Student: The target is a phosphoribosyltransferase domain-containing protein from Nitrososphaerota: MKFRNRVDAGNLLADRLAKTEHRPAIVLGIPRGGIIVADIVARKLGTDFDIVIPRKLGAPENEELAIGAVMEDGTSYINSYMVNALRVPPDYIENEMARQVREITRRSAAYRKSVSYSIAGKNAILVDDGIATGATVIASARWARKRNPSRLIVAVPVAPPQSVDVLEQEVDSVIVLHTPQDFASVGQFYEEFEPVSDDQVMQIMRSRGLL

The starting minibinder is: MKHINLTQKEKDEVFAELLKWVDKKKKELGKKERKKIGKDYIFAAQFMDFDSFPYFDEFVKEYKKNKR

In silico complex, binder last:
Amino acid sequence: MKFRNRVDAGNLLADRLAKTEHRPAIVLGIPRGGIIVADIVARKLGTDFDIVIPRKLGAPENEELAIGAVMEDGTSYINSYMVNALRVPPDYIENEMARQVREITRRSAAYRKSVSYSIAGKNAILVDDGIATGATVIASARWARKRNPSRLIVAVPVAPPQSVDVLEQEVDSVIVLHTPQDFASVGQFYEEFEPVSDDQVMQIMRSRGLL
Amino acid sequence: MKHINLTQKEKDEVFAELLKWVDKKKKELGKKERKKIGKDYIFAAQFMDFDSFPYFDEFVKEYKKNKR
Repeated sequence: MKFRNRVDAGNLLADRLAKTEHRPAIVLGIPRGGIIVADIVARKLGTDFDIVIPRKLGAPENEELAIGAVMEDGTSYINSYMVNALRVPPDYIENEMARQVREITRRSAAYRKSVSYSIAGKNAILVDDGIATGATVIASARWARKRNPSRLIVAVPVAPPQSVDVLEQEVDSVIVLHTPQDFASVGQFYEEFEPVSDDQVMQIMRSRGLL
Repeated sequence: MKHINLTQKEKDEVFAELLKWVDKKKKELGKKERKKIGKDYIFAAQFMDFDSFPYFDEFVKEYKKNKR
């Protein structure tokens, strides 16, 4: 199964969610690519919309290799198996978290107005364009849980079964259109998967009066 | 360790023992095989998925023999 692009995936995901989500809801998109999918889902379902901004914590000597993720308020997920396997020093984790929180603050200021939003009492639906290991989605879910949503839902076009299993322990429901056993990358399941720019994110946020 | 009824603490303990086993196994392997088992372990750790680790069944057999 391959999606044509993020718009196609977003329409299909919205159709799936429409079958089950009939209560007050807010869709929370994960930048950058997830914003395109989330925007479509929120428009088709007629929900509130905003963003959450996680960032991966990179391994020493290989920043591409995630050992966890963090949110602006310090809420975090640490993959203890990776930390142990790579023998990551505790001081490194603390420093990497601080560095990424500073970057989250910069991105937040660029992408949206400084006005807060509330998810309390709503069905909060976290949306991304796909899940590989799930680090950023787990951190986002923990951040959202602290804010007392009525239900916490993760909805993505594609994720491997192992990541779905992990996420089911963090949220109330995980909705995935495609759960391939052989998973190398999210982009593998898209015909068009160009990098999403900051300008594209800002355009969506402006169109919603959130920037 | 097919994930049936394991608590998070039990999973953590198994993964810790697996890492020790991998470190010992590397001492028995040539350069190429040491690099491969290391990559395979990192992949399994990234996804928190013991089943993706090719040597897991071998580890389980040895772990059961050495338990207690």

Tutor: All structures and binding outcomes here are computed, not measured.

Student: The first round is D49->E. The binder's loop residue D49 rests against target Q162 and hydrogen-bonds to it. If built, would this variant beat the starting design?

Tutor: Probably not; it is predicted to fall short, with no reliable placement on the target. The charge is unchanged, so the extra length may spoil a short polar contact.

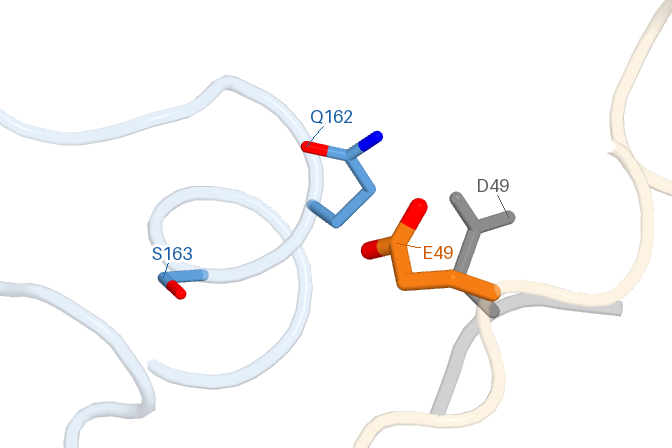
D49->E near target Q162 and S163, with the old side chain gray, the new one orange and target residues blue. These views use one predicted model apiece and draw its polar contacts as dashes; only those that persist from model to model count as bonds in the text.

Student: In the binder's second helix, Q46 lies against target M82. Could Q46->E cost some grip?

Tutor: Yes, the modelled grip loosens, and the docking becomes uncertain. A negative charge may be costly beside a nonpolar methionine.

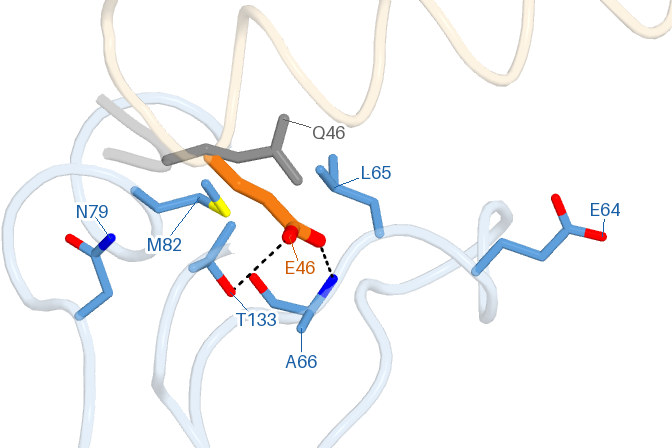
Q46->E with target L65, N79, M82 and T133.

Student: On the same helix, I42 nestles among target L65, M82 and L86. Is the binder improved by I42->R?

Tutor: It appears not; predicted binding worsens, with no clear bound arrangement. That hydrophobic cluster probably has little tolerance for a long, charged side chain.

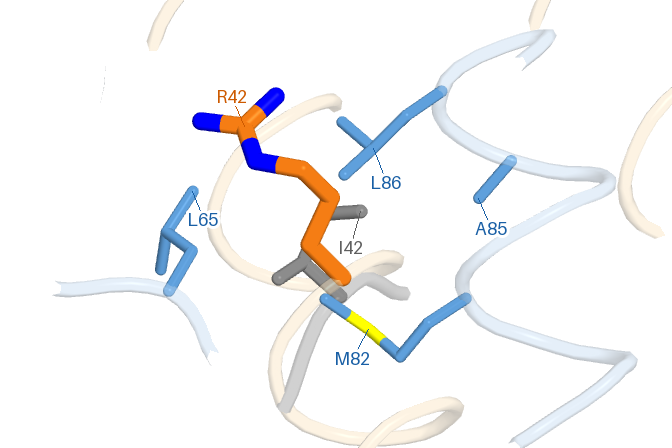
I42->R among target L65, M82, A85 and L86.

Student: Binder loop residue H3 has no steady target contact. Would H3->W count as affinity-maturing?

Tutor: Yes, computed affinity rises greatly, making this the running best. W3 lies against target Y81, where its broad aromatic ring plausibly buries more surface. Binder F50 also gains contact with target Y81, and binder F15 with target N84. Binder F47 trades target P160 for F183, while binder D12 loses its hydrogen bond to target Y81.

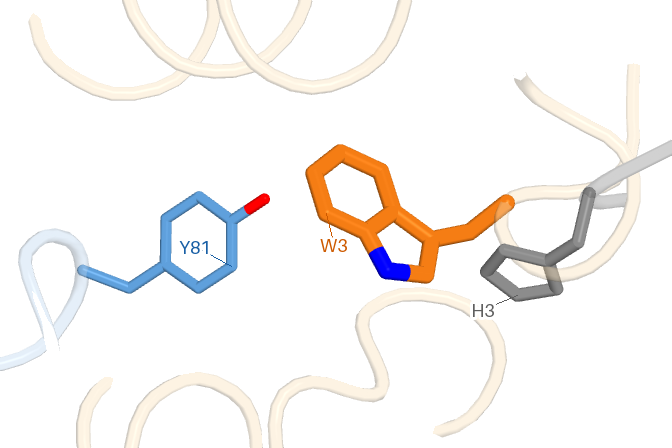
H3->W beside target Y81.

Student: In the second helix, binder Q46 now touches target M82 and T133, and binder F47 touches target A132, T133 and F183. Does a variant with Q46->Y and F47->L bind more tightly than the running best?

Tutor: No, it is predicted to bind far less tightly, and cannot be placed with confidence. Tyrosine may crowd the site, or leucine may cover too little of it; the effects are not separated.

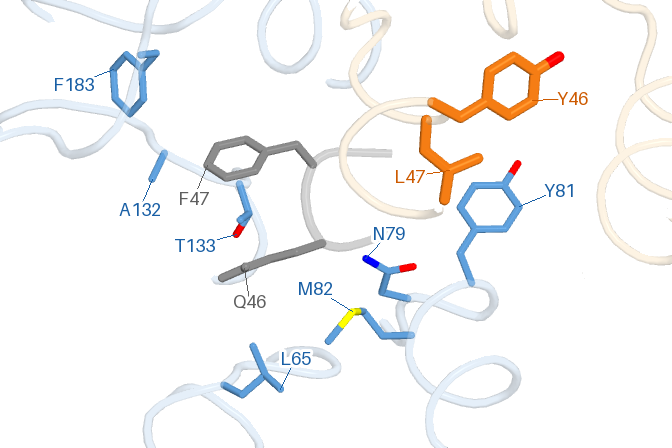
Q46->Y and F47->L with target M82, A132, T133 and F183.

Student: Binder A45 touches target Y81 and M82 and makes a backbone hydrogen bond to target N79. Binder Q46 touches target M82 and T133. Is A45->E with Q46->E deleterious?

Tutor: Yes, severely so in the prediction, which finds no dependable pose. Q46->E is already unfavorable alone, and glutamate may also be too big for alanine's close fit.

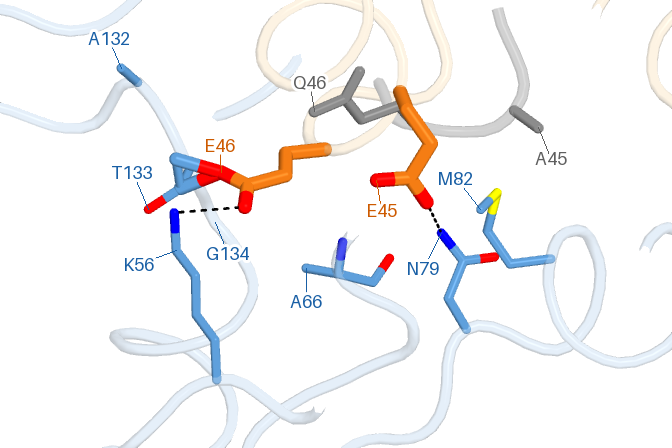
A45->E and Q46->E near target N79, M82 and T133.

Student: Binder W3 rests on target Y81. Assuming the W3->L variant were built, would it beat the running best?

Tutor: Probably not; it is expected to fall far short. L3 makes no lasting contact, and binder F15 loses target N84. Being hydrophobic seems insufficient here without tryptophan's reach and flat face.

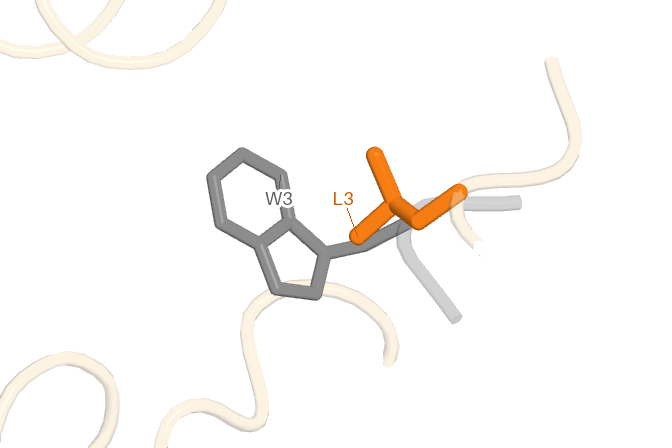
W3->L, with no target residue close enough to be drawn.

Student: K32, in the binder's second helix, has no regular partner on the target. Could K32->E cost any grip?

Tutor: No, the predicted grip stays about as before. E32 has no partner either, which probably explains why reversing the charge matters little. The running best keeps K32.

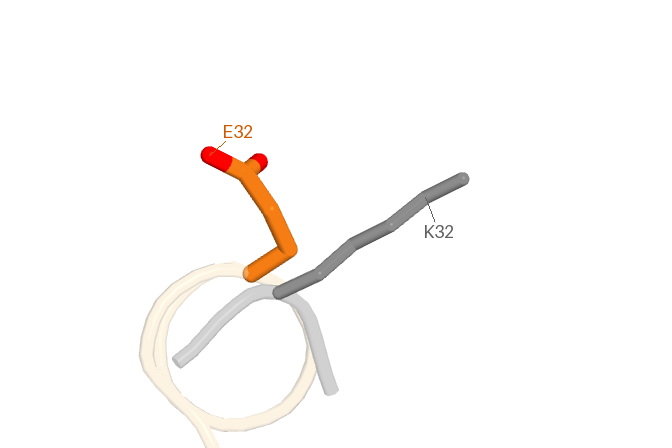
K32->E, with no target residue near enough to show.

Student: In the first helix, binder K11 grazes target Y81, and binder D23 forms a salt bridge with target R87. Is the binder improved by K11->E with D23->E?

Tutor: It appears not; modelled binding worsens sharply, and no pose is convincing. A longer acid may misalign the salt bridge, or the charge reversal may be at fault. Neither substitution can be singled out.

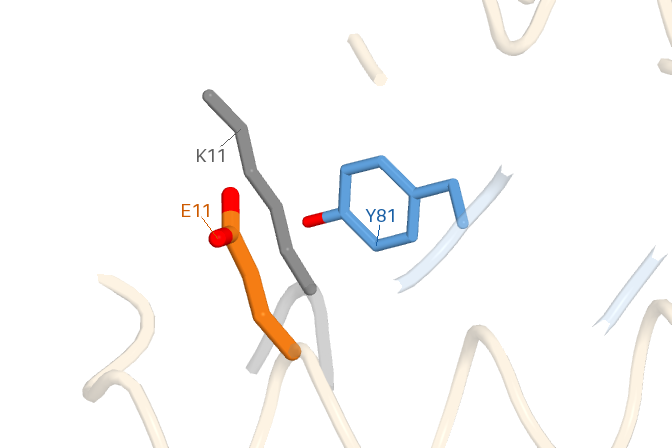
K11->E near target Y81.

Student: Also in the first helix, F15 lies against target Y81 and N84. Would F15->Y mature affinity?

Tutor: No, predicted affinity stays roughly flat. Y15 still touches target Y81 and hydrogen-bonds to its backbone, but binder Q8 loses its own hydrogen bond to that residue. The changes may offset each other, and F15 stays.

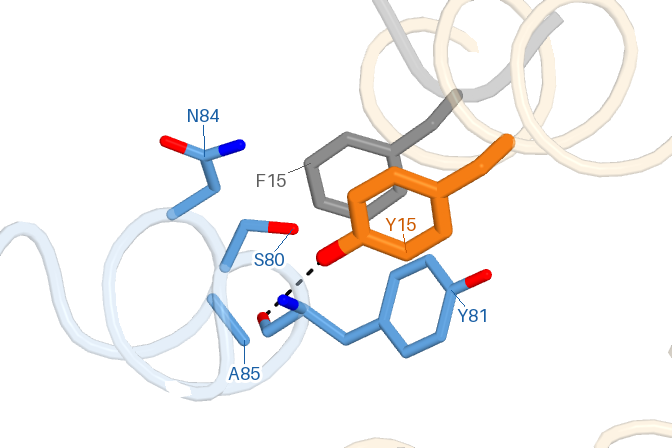
F15->Y with target S80, Y81, N84 and A85.

Student: In the binder's loops, I4 brushes target D165, while M48 contacts target Y81 and V166. Does I4->K with M48->Q give tighter binding than the running best?

Tutor: Yes, tighter by prediction, and both carry forward. K4 has no steady contact. Q48 keeps touching target Y81 and adds a hydrogen bond to target Y77, while binder F47 loses target F183. An amide that can both pack and hydrogen-bond is a plausible explanation, but the lysine could contribute too.

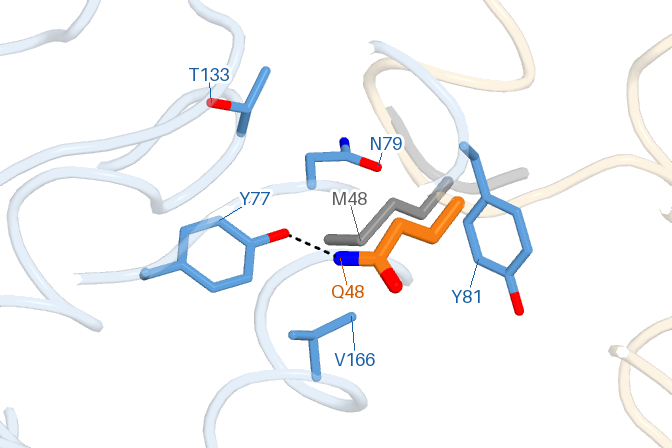
M48->Q with target Y77, Y81 and V166.

Student: Binder Y41, in the second helix, touches target A85, and binder loop residue F50 touches target Y81. Is Y41->L with F50->Y deleterious?

Tutor: Yes, the pair is predicted to harm binding. L41 still meets target A85, but Y50 only skims target Y81, and binder Q46 loses target T133. Poorer aromatic packing may be responsible, though either substitution could matter.

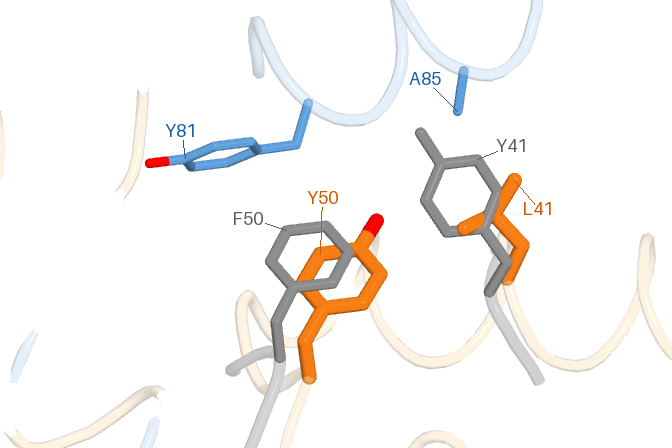
Y41->L and F50->Y with target Y81 and A85.

Student: Binder F47 now covers target A132 and T133. If built, would F47->T beat the running best?

Tutor: Probably not; its computed binding falls short. T47 gives up both contacts and merely brushes target Q162. Threonine is probably too small to cover that loop surface.

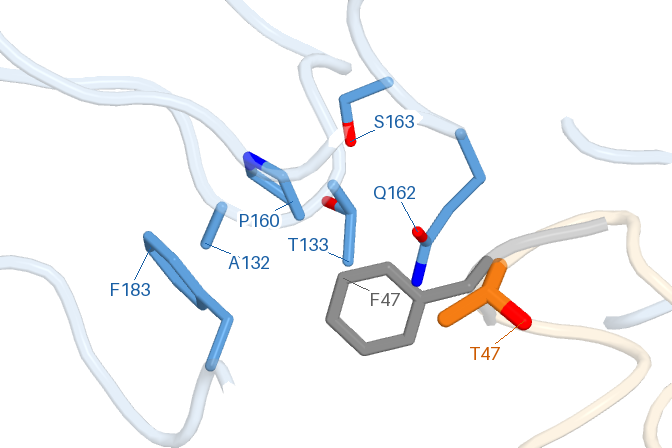
F47->T near target A132, T133, Q162 and F183.

Student: Binder Y41 still rests on target A85. Could Y41->F cost some grip?

Tutor: No, the predicted grip tightens, and this becomes the running best. F41 touches the same alanine, so the contacts don't explain the gain. Shedding a polar hydroxyl near a nonpolar surface might help.

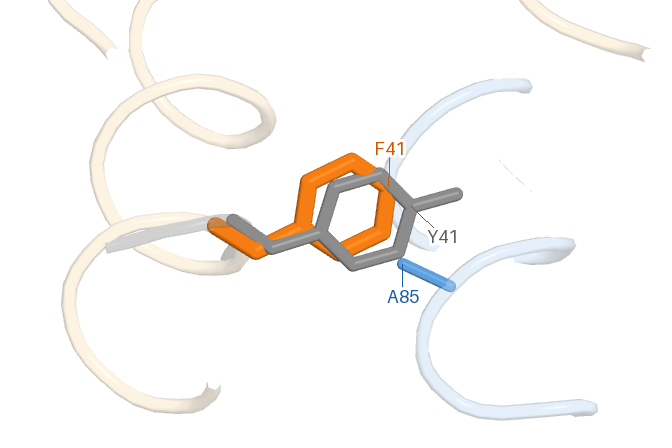
Y41->F beside target A85.

Student: F43, in the binder's second helix, only grazes target F183. Is the binder improved by F43->K?

Tutor: It appears so; modelled binding improves, and the substitution is kept. K43 has no steady contact, and binder Q8 loses its hydrogen bond to target Y81, so the contacts offer no explanation. Lysine may simply suit a position near solvent.

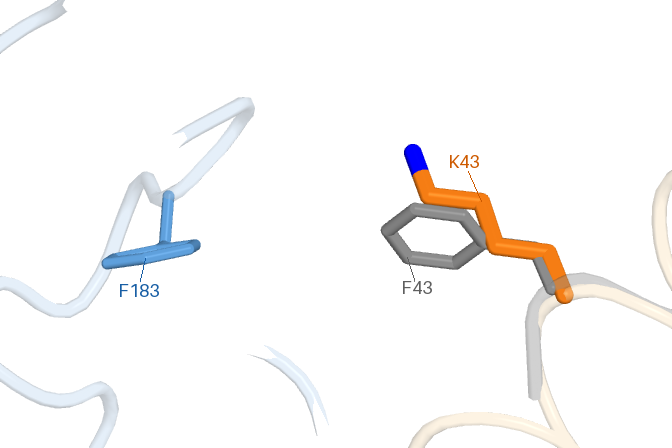
F43->K near target F183.

Student: Binder Q46 sits against target M82. Would Q46->M be affinity-maturing?

Tutor: No, computed affinity is about level, so Q46 stays. M46 touches target T133 instead and makes a backbone hydrogen bond to target N79, while binder Q8 regains its bond to target Y81. Methionine may be tolerated because, like glutamine, it is uncharged and flexible.

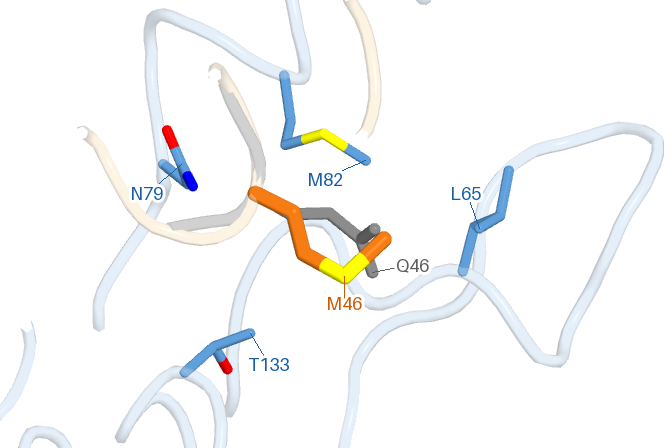
Q46->M with target L65, N79, M82 and T133.

Student: Binder F41 contacts target A85. Does the F41->I variant bind more tightly than the running best?

Tutor: No, it is predicted to bind about as tightly, and F41 remains. I41 has no lasting contact, but binder L19 picks up target A85, and binder Q8 hydrogen-bonds to target Y81. These may compensate.

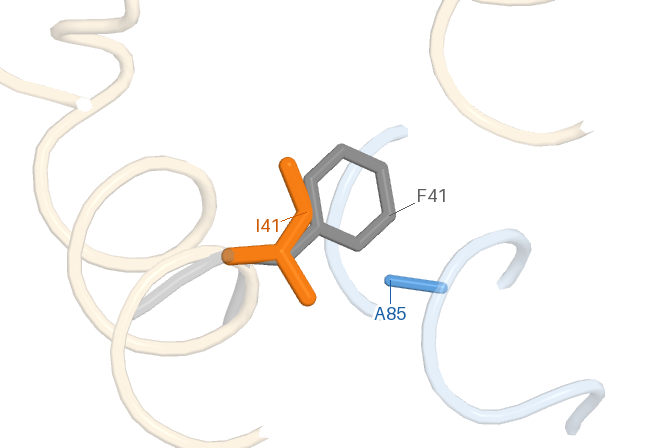
F41->I near target A85.

Student: In the running best, first-helix residue Q8 just skims target Y81. Is Q8->I deleterious?

Tutor: No, it is modelled as neutral and is not carried forward. I8 makes no steady contact, while binder F47 regains target F183. The glutamine seems to contribute little here.

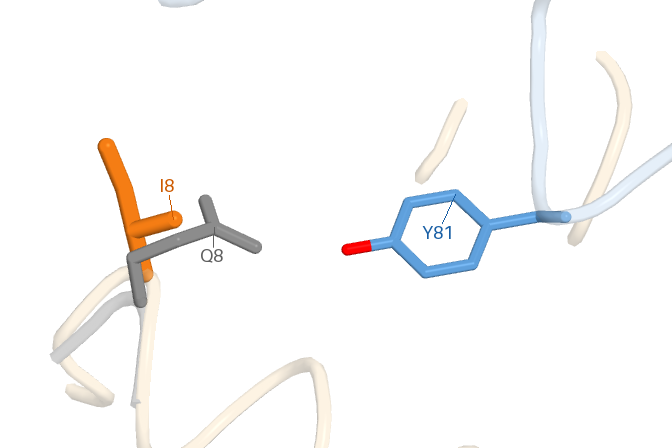
Q8->I near target Y81.

Student: Which design is best overall?

Tutor: The one carrying H3->W, I4->K, Y41->F, F43->K and M48->Q. It is predicted to bind far better than the start, with a confidently modelled interface: MKWKNLTQKEKDEVFAELLKWVDKKKKELGKKERKKIGKDFIKAAQFQDFDSFPYFDEFVKEYKKNKR

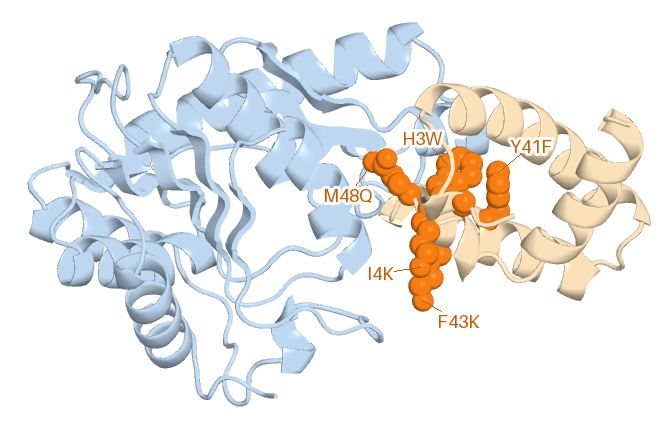
The final complex, with the target pale blue, the binder pale orange and side chains that differ from the start as orange spheres.

Student: What does this target want from a binder?

Tutor: The predictions favor surrounding target Y81 with binder W3, F15, A45, Q48 and F50. Tryptophan at position 3 brings the largest gain, and leucine cannot replace it. Binder Q48 also hydrogen-bonds to target Y77, though its benefit is seen only together with binder K4.

Along the binder's second helix, they favor hydrophobic I42 against target L65, M82 and L86, an uncharged, flexible residue at 46, and a large ring at 47 over target A132 and T133. Position 45 is probably best kept small. Phenylalanine or isoleucine serves at 41, and lysine beats phenylalanine at 43. The binder's short acids are best retained: D49 by target Q162 and, less certainly, D23 paired with target R87.

They argue against arginine at binder position 42, glutamate at 46 or 49, and shrinking the aromatic side chains at 3 and 47, while positions 8 and 32 tolerate the substitutions tried.